Student: The target is AlpA, a putative DNA-binding transcriptional regulator from Actinomycetes.

Target sequence: MPRSTMVKRPVVAKAVHDGPEEFLTLAEFCKALKISRQTFYDWRQKGTAPTCHVLPNRQIRIALADYKTWLNERKDVA

Starting nanobody: EVQLVESGGGLVQPGGSLTLSCAASGFWVADSIIAWYRQAPGKKRELVAGILVEDIIIYMDSVKGRFTISRDNAKNSVYLQMNSLRAEDTAVYYCARLGVGKGPGSQPKYSWGQGTLVTVSS

The predicted pose of the binder on its target:
């Protein structure tokens, strides 16, 4: 196991973690990037947002694995 | 102006350690997504580790348990502690900030430092 894959738990909005894998809430993602939710939705429409899960209550979750993939994809943006 | 300046690269023997530093200006590391990437000769630049606004740290599998990313908000700097170095860790290491422009057509993209060379000789 790596020495530390987590420094601390997310504290913004006290997000609900919906399964055994770690997820970001939309609020946490937007805070980390200092963007509005509208900007995130604009990115989804353009295909430049990370892959996300839309829960039955319309809440959005971003799996840490998909976030990692998305970070790596940004290296190819001109 | 966003700037990132990497330092701390050098030549080490296998099993050795190095600490890379990334000094940031024009933005606060406390409020940013910062990532370390590396590029070996003839290879694509690859993600090594990333740190969100203090809460979540990500490592690629190849470096988990050997590398530690951290930040010092007072010095506006991010660090990559590299232990148990291997020949395959030889690369130019880049610090990068994922930023977002405002206005129409904006999308998230990295601002890059110039890189610091790490050579692990066998």
């Amino acid at each position: 196991m790596p020495r530390s894959t987590m420094v601390k738990r997310p504290v913004v909005a006290k997000a609900v973690h919906d399964g055994p894998e770690e997820f970001l809430t939309l609020a946490e993602f937007c805070k980390a990037l200092k963007i509005s939710r509208q900007t995130f939705y604009d990115w989804r429409q353009k295909g430049t947002a990370p892959t996300c899960h839309v829960l039955p209550n319309r809440q959005i979750r971003i799996a840490l694995a998909d976030y990692k993939t998305w970070l790596n994809e940004r290296k190819d943006v001109a | 102006e966003v700037q990132l300046v990497e330092s701390g690269g050098g030549l080490v023997q296998p099993g050795g350690s190095l600490t890379l530093s990334c000094a940031a200006s024009g933005f606060w590391v406390a409020d940013s997504i910062i990532a370390w990437y590396r590029q070996a000769p003839g290879k694509k630049r690859e993600l090594v580790a990333g740190i969100l606004v203090e809460d979540i740290i990500i490592y690629m599998d190849s470096v988990k348990g050997r590398f530690t990313i951290s930040r010092d908000n007072a010095k506006n700097s991010v660090y990559l502690q590299m232990n148990s170095l291997r020949a395959e860790d030889t690369a130019v290491y880049y610090c990068a900030r994922l930023g977002v422009g405002k206005g129409p057509g904006s999308q998230p993209k990295y601002s890059w430092g110039q890189g610091t060379l790490v050579t692990v000789s066998s």

All structures here are modelled, and their binding effects predicted rather than measured.

What is the net effect on binding of I33L, L98I and Y110F?

Tutor: A predicted gain, making this variant the incumbent. Oddly, each swapped residue loses contacts: F110, lacking the hydroxyl, gives up a hydrogen bond to the target's L71 backbone but still rests against R74 and K75. Meanwhile, the binder's framework R45 engages target K75. That may compensate, but no single swap can be credited.

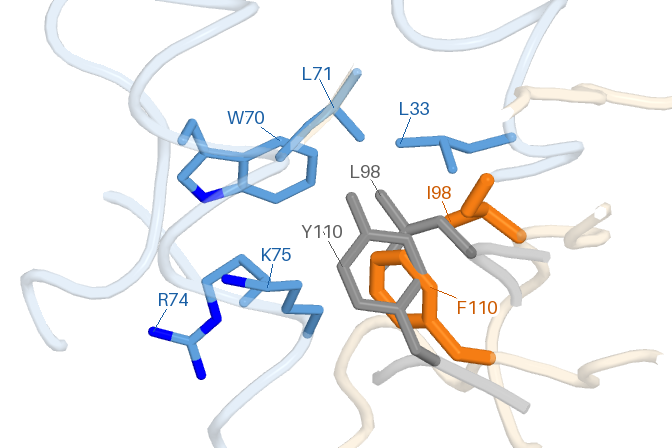
Y110F and L98I near target L33, L71, R74 and K75, with old side chains gray, new ones orange and target residues blue. Each close-up shows one of several predicted models, with close polar atoms joined by dashes; some don't hold up in repeat predictions, and the text doesn't count them.

Student: Do Y59L and F110Y cost us any binding?

Tutor: Yes, predicted binding falls sharply. In the incumbent, Y59 in CDR2 makes a backbone hydrogen bond to target K68, while F110 in CDR3 lies against target R74 and K75. The variant has no reliable docked arrangement, so contacts cannot explain the loss.

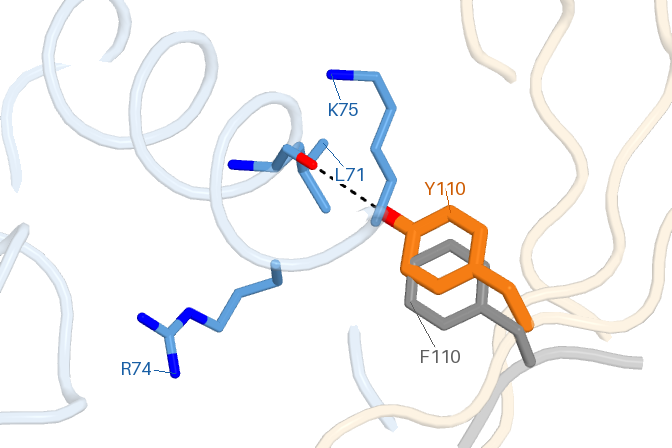
F110Y beside target L71, R74 and K75.

Student: Would the variant with D31Q and P108W be preferred?

Tutor: No, the incumbent is predicted to bind far better. Glutamine lacks the charge behind D31's salt bridge to target K34, and tryptophan may crowd proline's place against target W43, W70 and R74. Both ideas are conjecture, since the variant cannot be placed confidently.

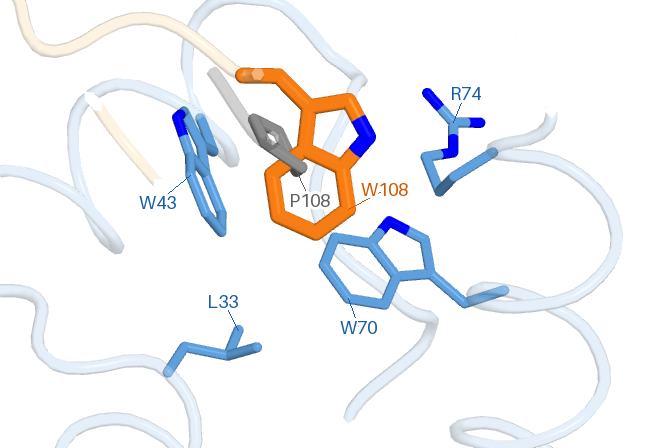
P108W beside target W43, W70 and R74.

Student: What do L52I and I58A do to binding overall?

Tutor: Essentially nothing in the prediction, so the incumbent stays. In CDR2, I52 keeps target Y67 but loses L24, while the small A58 keeps target K68 but loses L64 and Y67. Some of this packing appears dispensable.

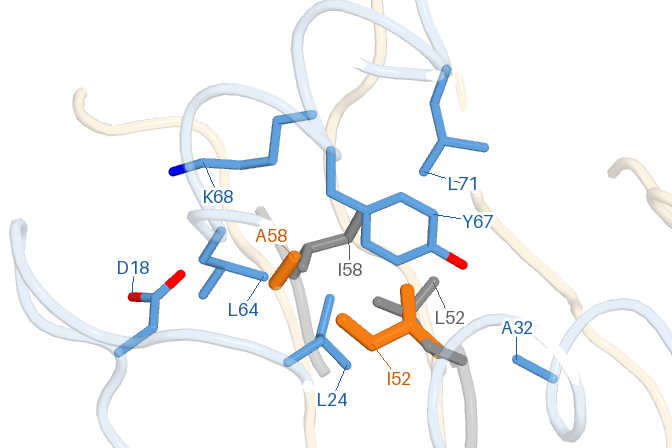
I58A and L52I near target L24, L64, Y67 and K68.

Student: Is there a cost to S106T with F110M?

Tutor: Yes, modelled binding weakens. T106 preserves the backbone hydrogen bond to target W43, but the pose shifts, and both M110 and the binder's R45 stop packing against target K75. A flat ring may support that lysine's long hydrocarbon stem better than flexible methionine does.

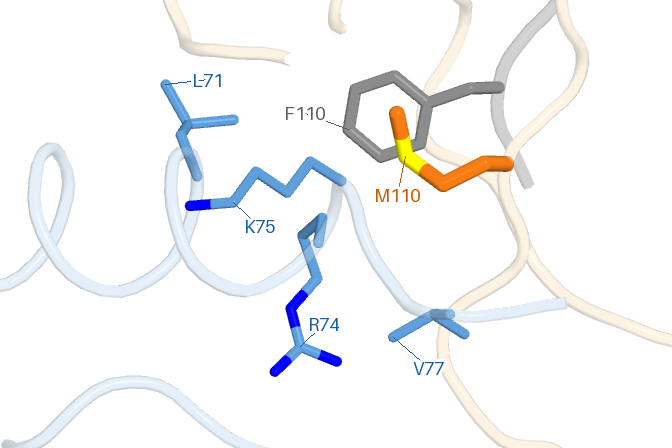
F110M beside target R74 and K75.

Student: Would K102R with P108L be favored over the incumbent?

Tutor: Yes, it is predicted to bind better, and both CDR3 swaps carry forward. Position 102 has no lasting target contact either way. In a shifted pose, L108 keeps target W70 and R74 and trades W43 for L33. Leucine plausibly suits this largely hydrophobic patch, though its effect is not isolated.

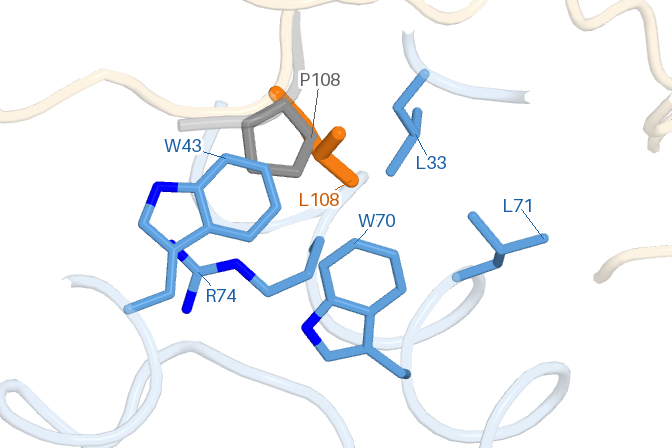
P108L among target L33, W43, W70 and R74.

Student: What is the net effect of Y59F, I98T and F110Y?

Tutor: A large predicted loss. Threonine puts a polar group where I98 grazes the target's L33 and L71, which may be unfavorable. Without a dependable model of this complex, though, the cause stays open.

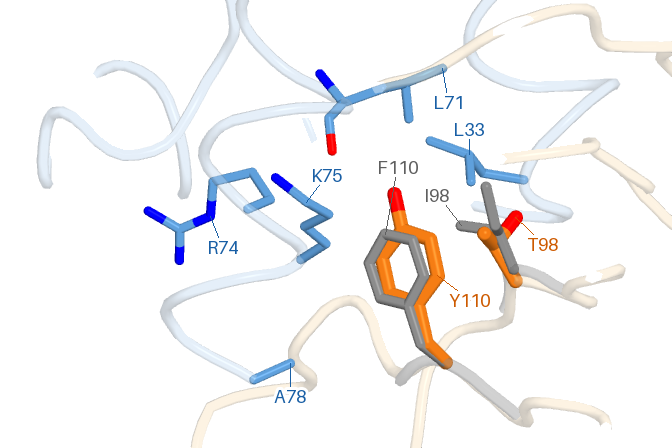
F110Y and I98T near target L33, L71, R74 and K75, with the variant laid onto the earlier design's pose.

Student: Do we give up any binding with G105E and S106F?

Tutor: No, predicted binding holds, though neither swap is kept. Where glycine only brushes the target, E105 forms a salt bridge to its K46 and a backbone hydrogen bond to W43. F106 retains its own backbone bond to target W43. The cost of stripping water from the charges may cancel the bridge's benefit.

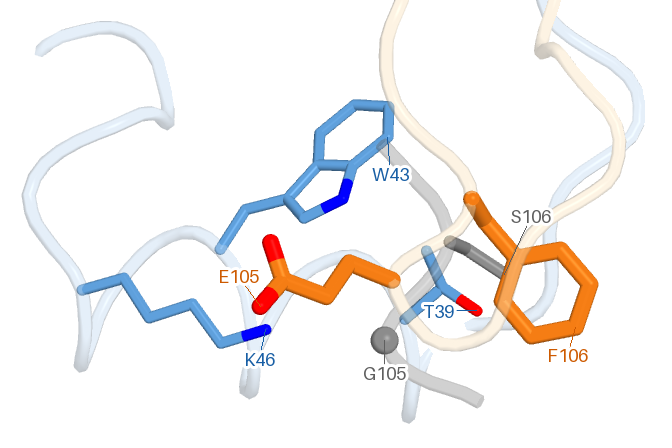
G105E and S106F near target T39, W43 and K46.

Student: Would I58Y with S106H engage the target better?

Tutor: No, the prediction is about level, and the incumbent remains. The larger Y58 additionally reaches target L71, and H106 reaches target T39. However, the binder's I56 and L108 lose packing, perhaps offsetting those additions.

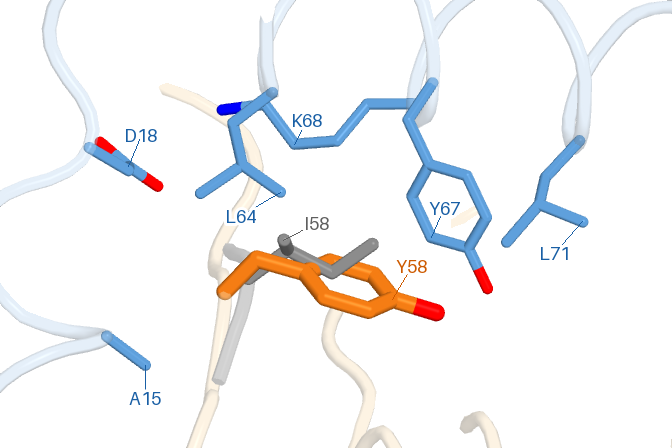
I58Y near target L64, Y67, K68 and L71, with the old binder laid onto the new pose.

Student: Where do L52I and V100Y leave binding?

Tutor: Its computed strength is about unchanged, so neither is adopted. I52 keeps target L24 and Y67. As the pose shifts, Y100 holds target I35 and W43 and exchanges L33 for T39, suggesting room for a ring at this CDR3 position.

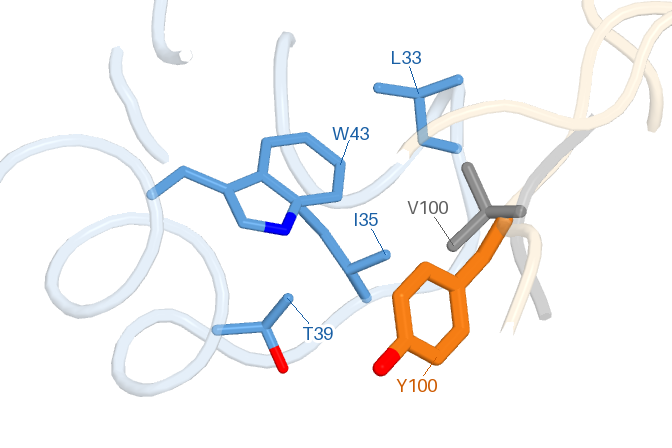
V100Y among target L33, I35, T39 and W43.

Student: Do D31T and I57T carry a penalty?

Tutor: No, binding is expected to hold, without displacing the incumbent. In CDR1, T31 keeps aspartate's backbone hydrogen bond to target K34, which apparently needs no particular side chain. Position 57 makes no steady contact before or after.

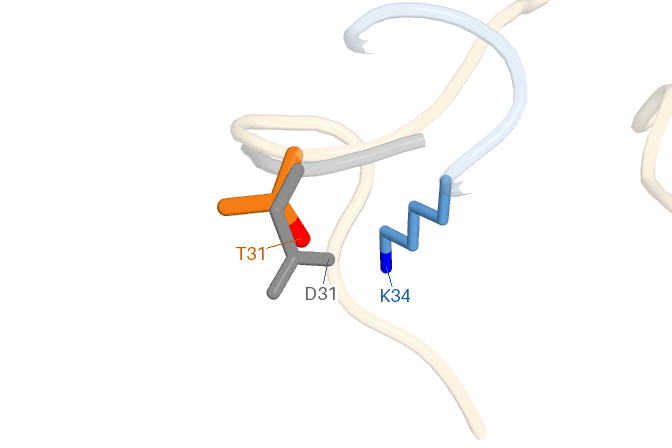
D31T beside target K34.

Student: Would a variant with L52F, Y59D and G105D be preferable?

Tutor: No, the incumbent binds better in the prediction. F52 trades target L24 for L33, D59 keeps the backbone bond to target K68, and D105 has no stable partner. The pose shifts, and the binder's V100 and L108 both lose target L33. The new ring may displace them, but the swaps cannot be separated.

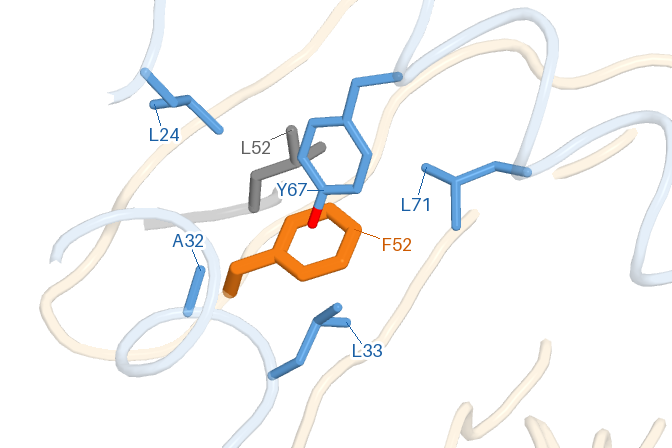
L52F near target L24, L33 and Y67.

Student: What is the net result of L33N with S106Y?

Tutor: A predicted loss. The binder's L33 lies against the target's own L33, whereas asparagine hydrogen-bonds to the target's A32 backbone. Y106 meets target T39 but loses the bond to W43, which binder G105 picks up. Possibly a polar contact cannot replace leucine's hydrophobic one.

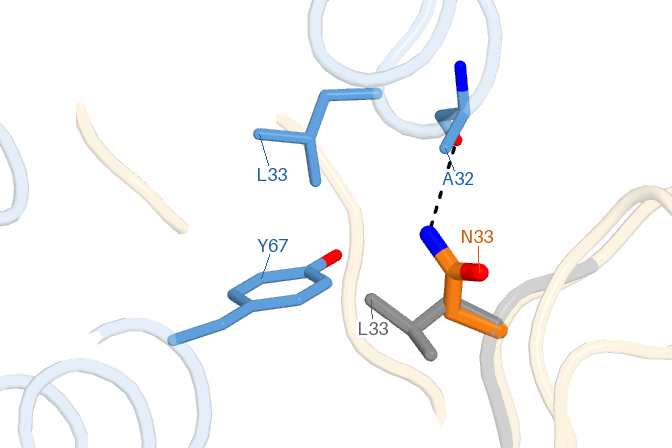
L33N near target A32, L33 and Y67, with the old binder laid onto the new pose.

Student: Do I56V and L108Y cost us anything?

Tutor: Yes, a great deal of predicted binding. V56 trades target E28 for L64. Y108 gains packing and hydrogen bonds around target W43, T48 and W70, but leaves L33. The pose shifts, and binder D31 loses its backbone bond to target K34. Extra local contacts need not improve the whole interface.

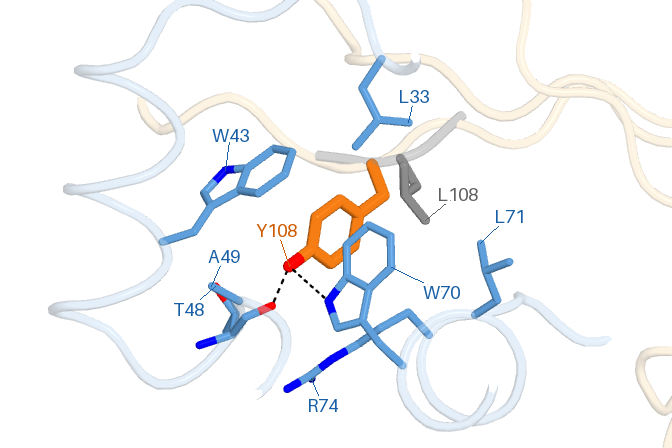
L108Y among target L33, W43, T48, W70 and R74.

Student: Would V53W, G105D and L108Y together beat the incumbent?

Tutor: No, modelled binding is far weaker. W53 adds target E28, and D105 only skims target K46. Y108 again leaves target L33 and reaches W43 and T48 in a shifted pose. Two large losses sharing this swap suggest tyrosine is too bulky or polar here, though neither isolates it.

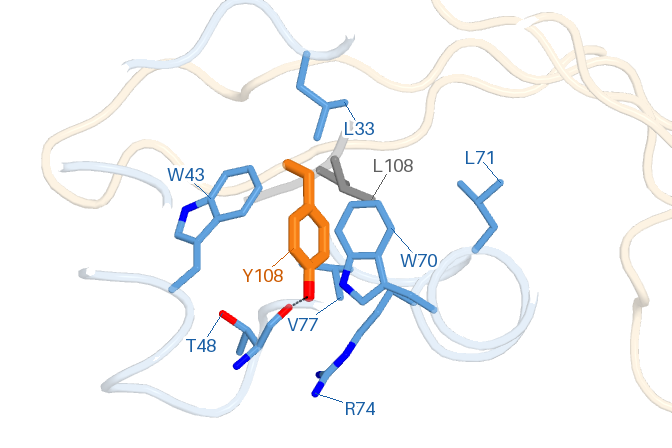
L108Y near target W43, T48, W70, R74 and V77.

Student: How does binding change overall with D31E, Y59V and I98L?

Tutor: It drops steeply in the prediction. The incumbent's D31 and Y59 make backbone bonds to target K34 and K68, and I98 lightly touches target L33 and L71. No trustworthy pose emerges to show what becomes of these contacts.

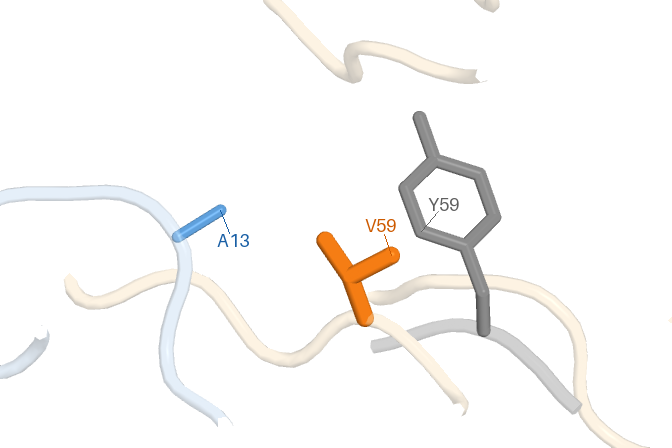
Y59V with target A13.

Student: Is any binding lost with D31Y and V100G?

Tutor: Yes, it is predicted to weaken. Y31 retains the backbone bond to target K34. Glycine forfeits valine's packing against target L33, I35 and W43, making only a backbone hydrogen bond to that leucine as the pose shifts. Since tyrosine seems tolerated at 100, losing the side chain is the likelier cause.

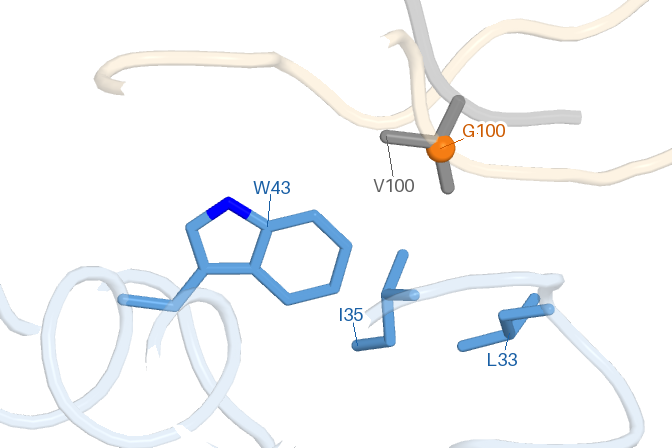
V100G beside target L33, I35 and W43.

Student: Would V53P with I57R be preferred over the incumbent?

Tutor: Yes, it is predicted to bind better, and both swaps are kept. P53 holds target A32 but releases K31, while R57 just reaches target D18, where isoleucine has no steady contact. The pose shifts, and binder L33 gains target A32. Proline may stiffen CDR2, but these modest contact changes do not clearly explain the gain.

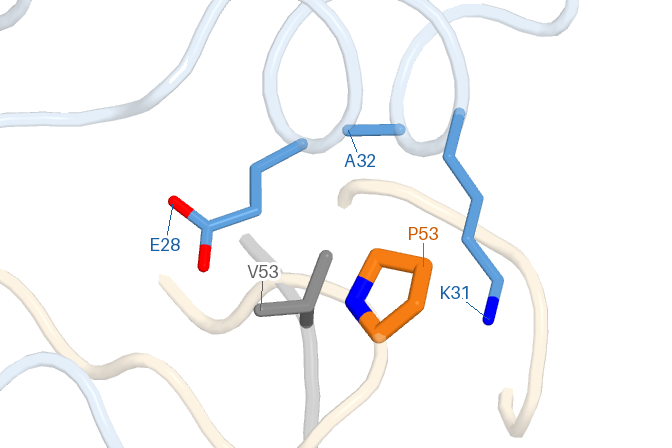
V53P near target E28, K31 and A32.

Student: Which design comes out best overall?

Tutor: That variant, carrying I33L, V53P, I57R, L98I, K102R, P108L and Y110F. It is predicted to bind far better than the starting nanobody, with a confidently modelled interface.

Its sequence: EVQLVESGGGLVQPGGSLTLSCAASGFWVADSLIAWYRQAPGKKRELVAGILPEDIRIYMDSVKGRFTISRDNAKNSVYLQMNSLRAEDTAVYYCARIGVGRGPGSQLKFSWGQGTLVTVSS

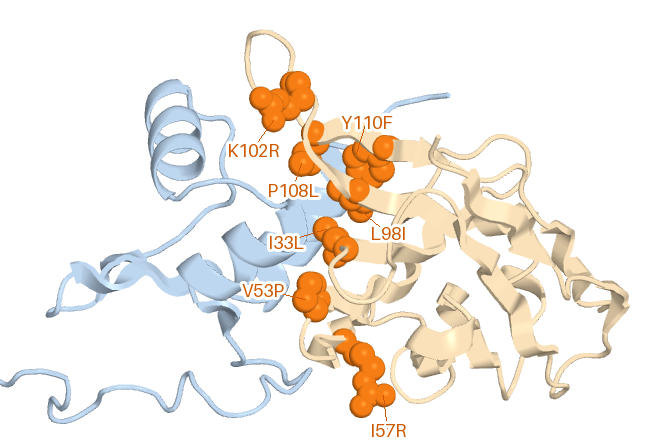
The whole final complex, with the target pale blue, the binder pale orange and side chains differing from the start as orange spheres.

Student: So what does this target want from a binder?

Tutor: The predictions favor hydrophobic packing from CDR3: leucine at 108 against target L33, W70 and R74, phenylalanine at 110 against target R74 and K75, and valine or a ring at 100 against target I35 and W43. They also favor nonpolar residues at binder positions 33 and 53, beside target A32. The binder's aliphatic L52, I56 and I58 cover target L24, L64 and Y67, with latitude in size at 58. Polar support comes from binder D31 at target K34, and framework Y37 and R45 around target L71 and K75.

The predictions disfavor large aromatics at 108, glycine at 100, asparagine at 33, and methionine or tyrosine at 110. Every variant replacing binder Y59 also fares worse. Because the swaps always come in groups, each of these preferences remains an inference.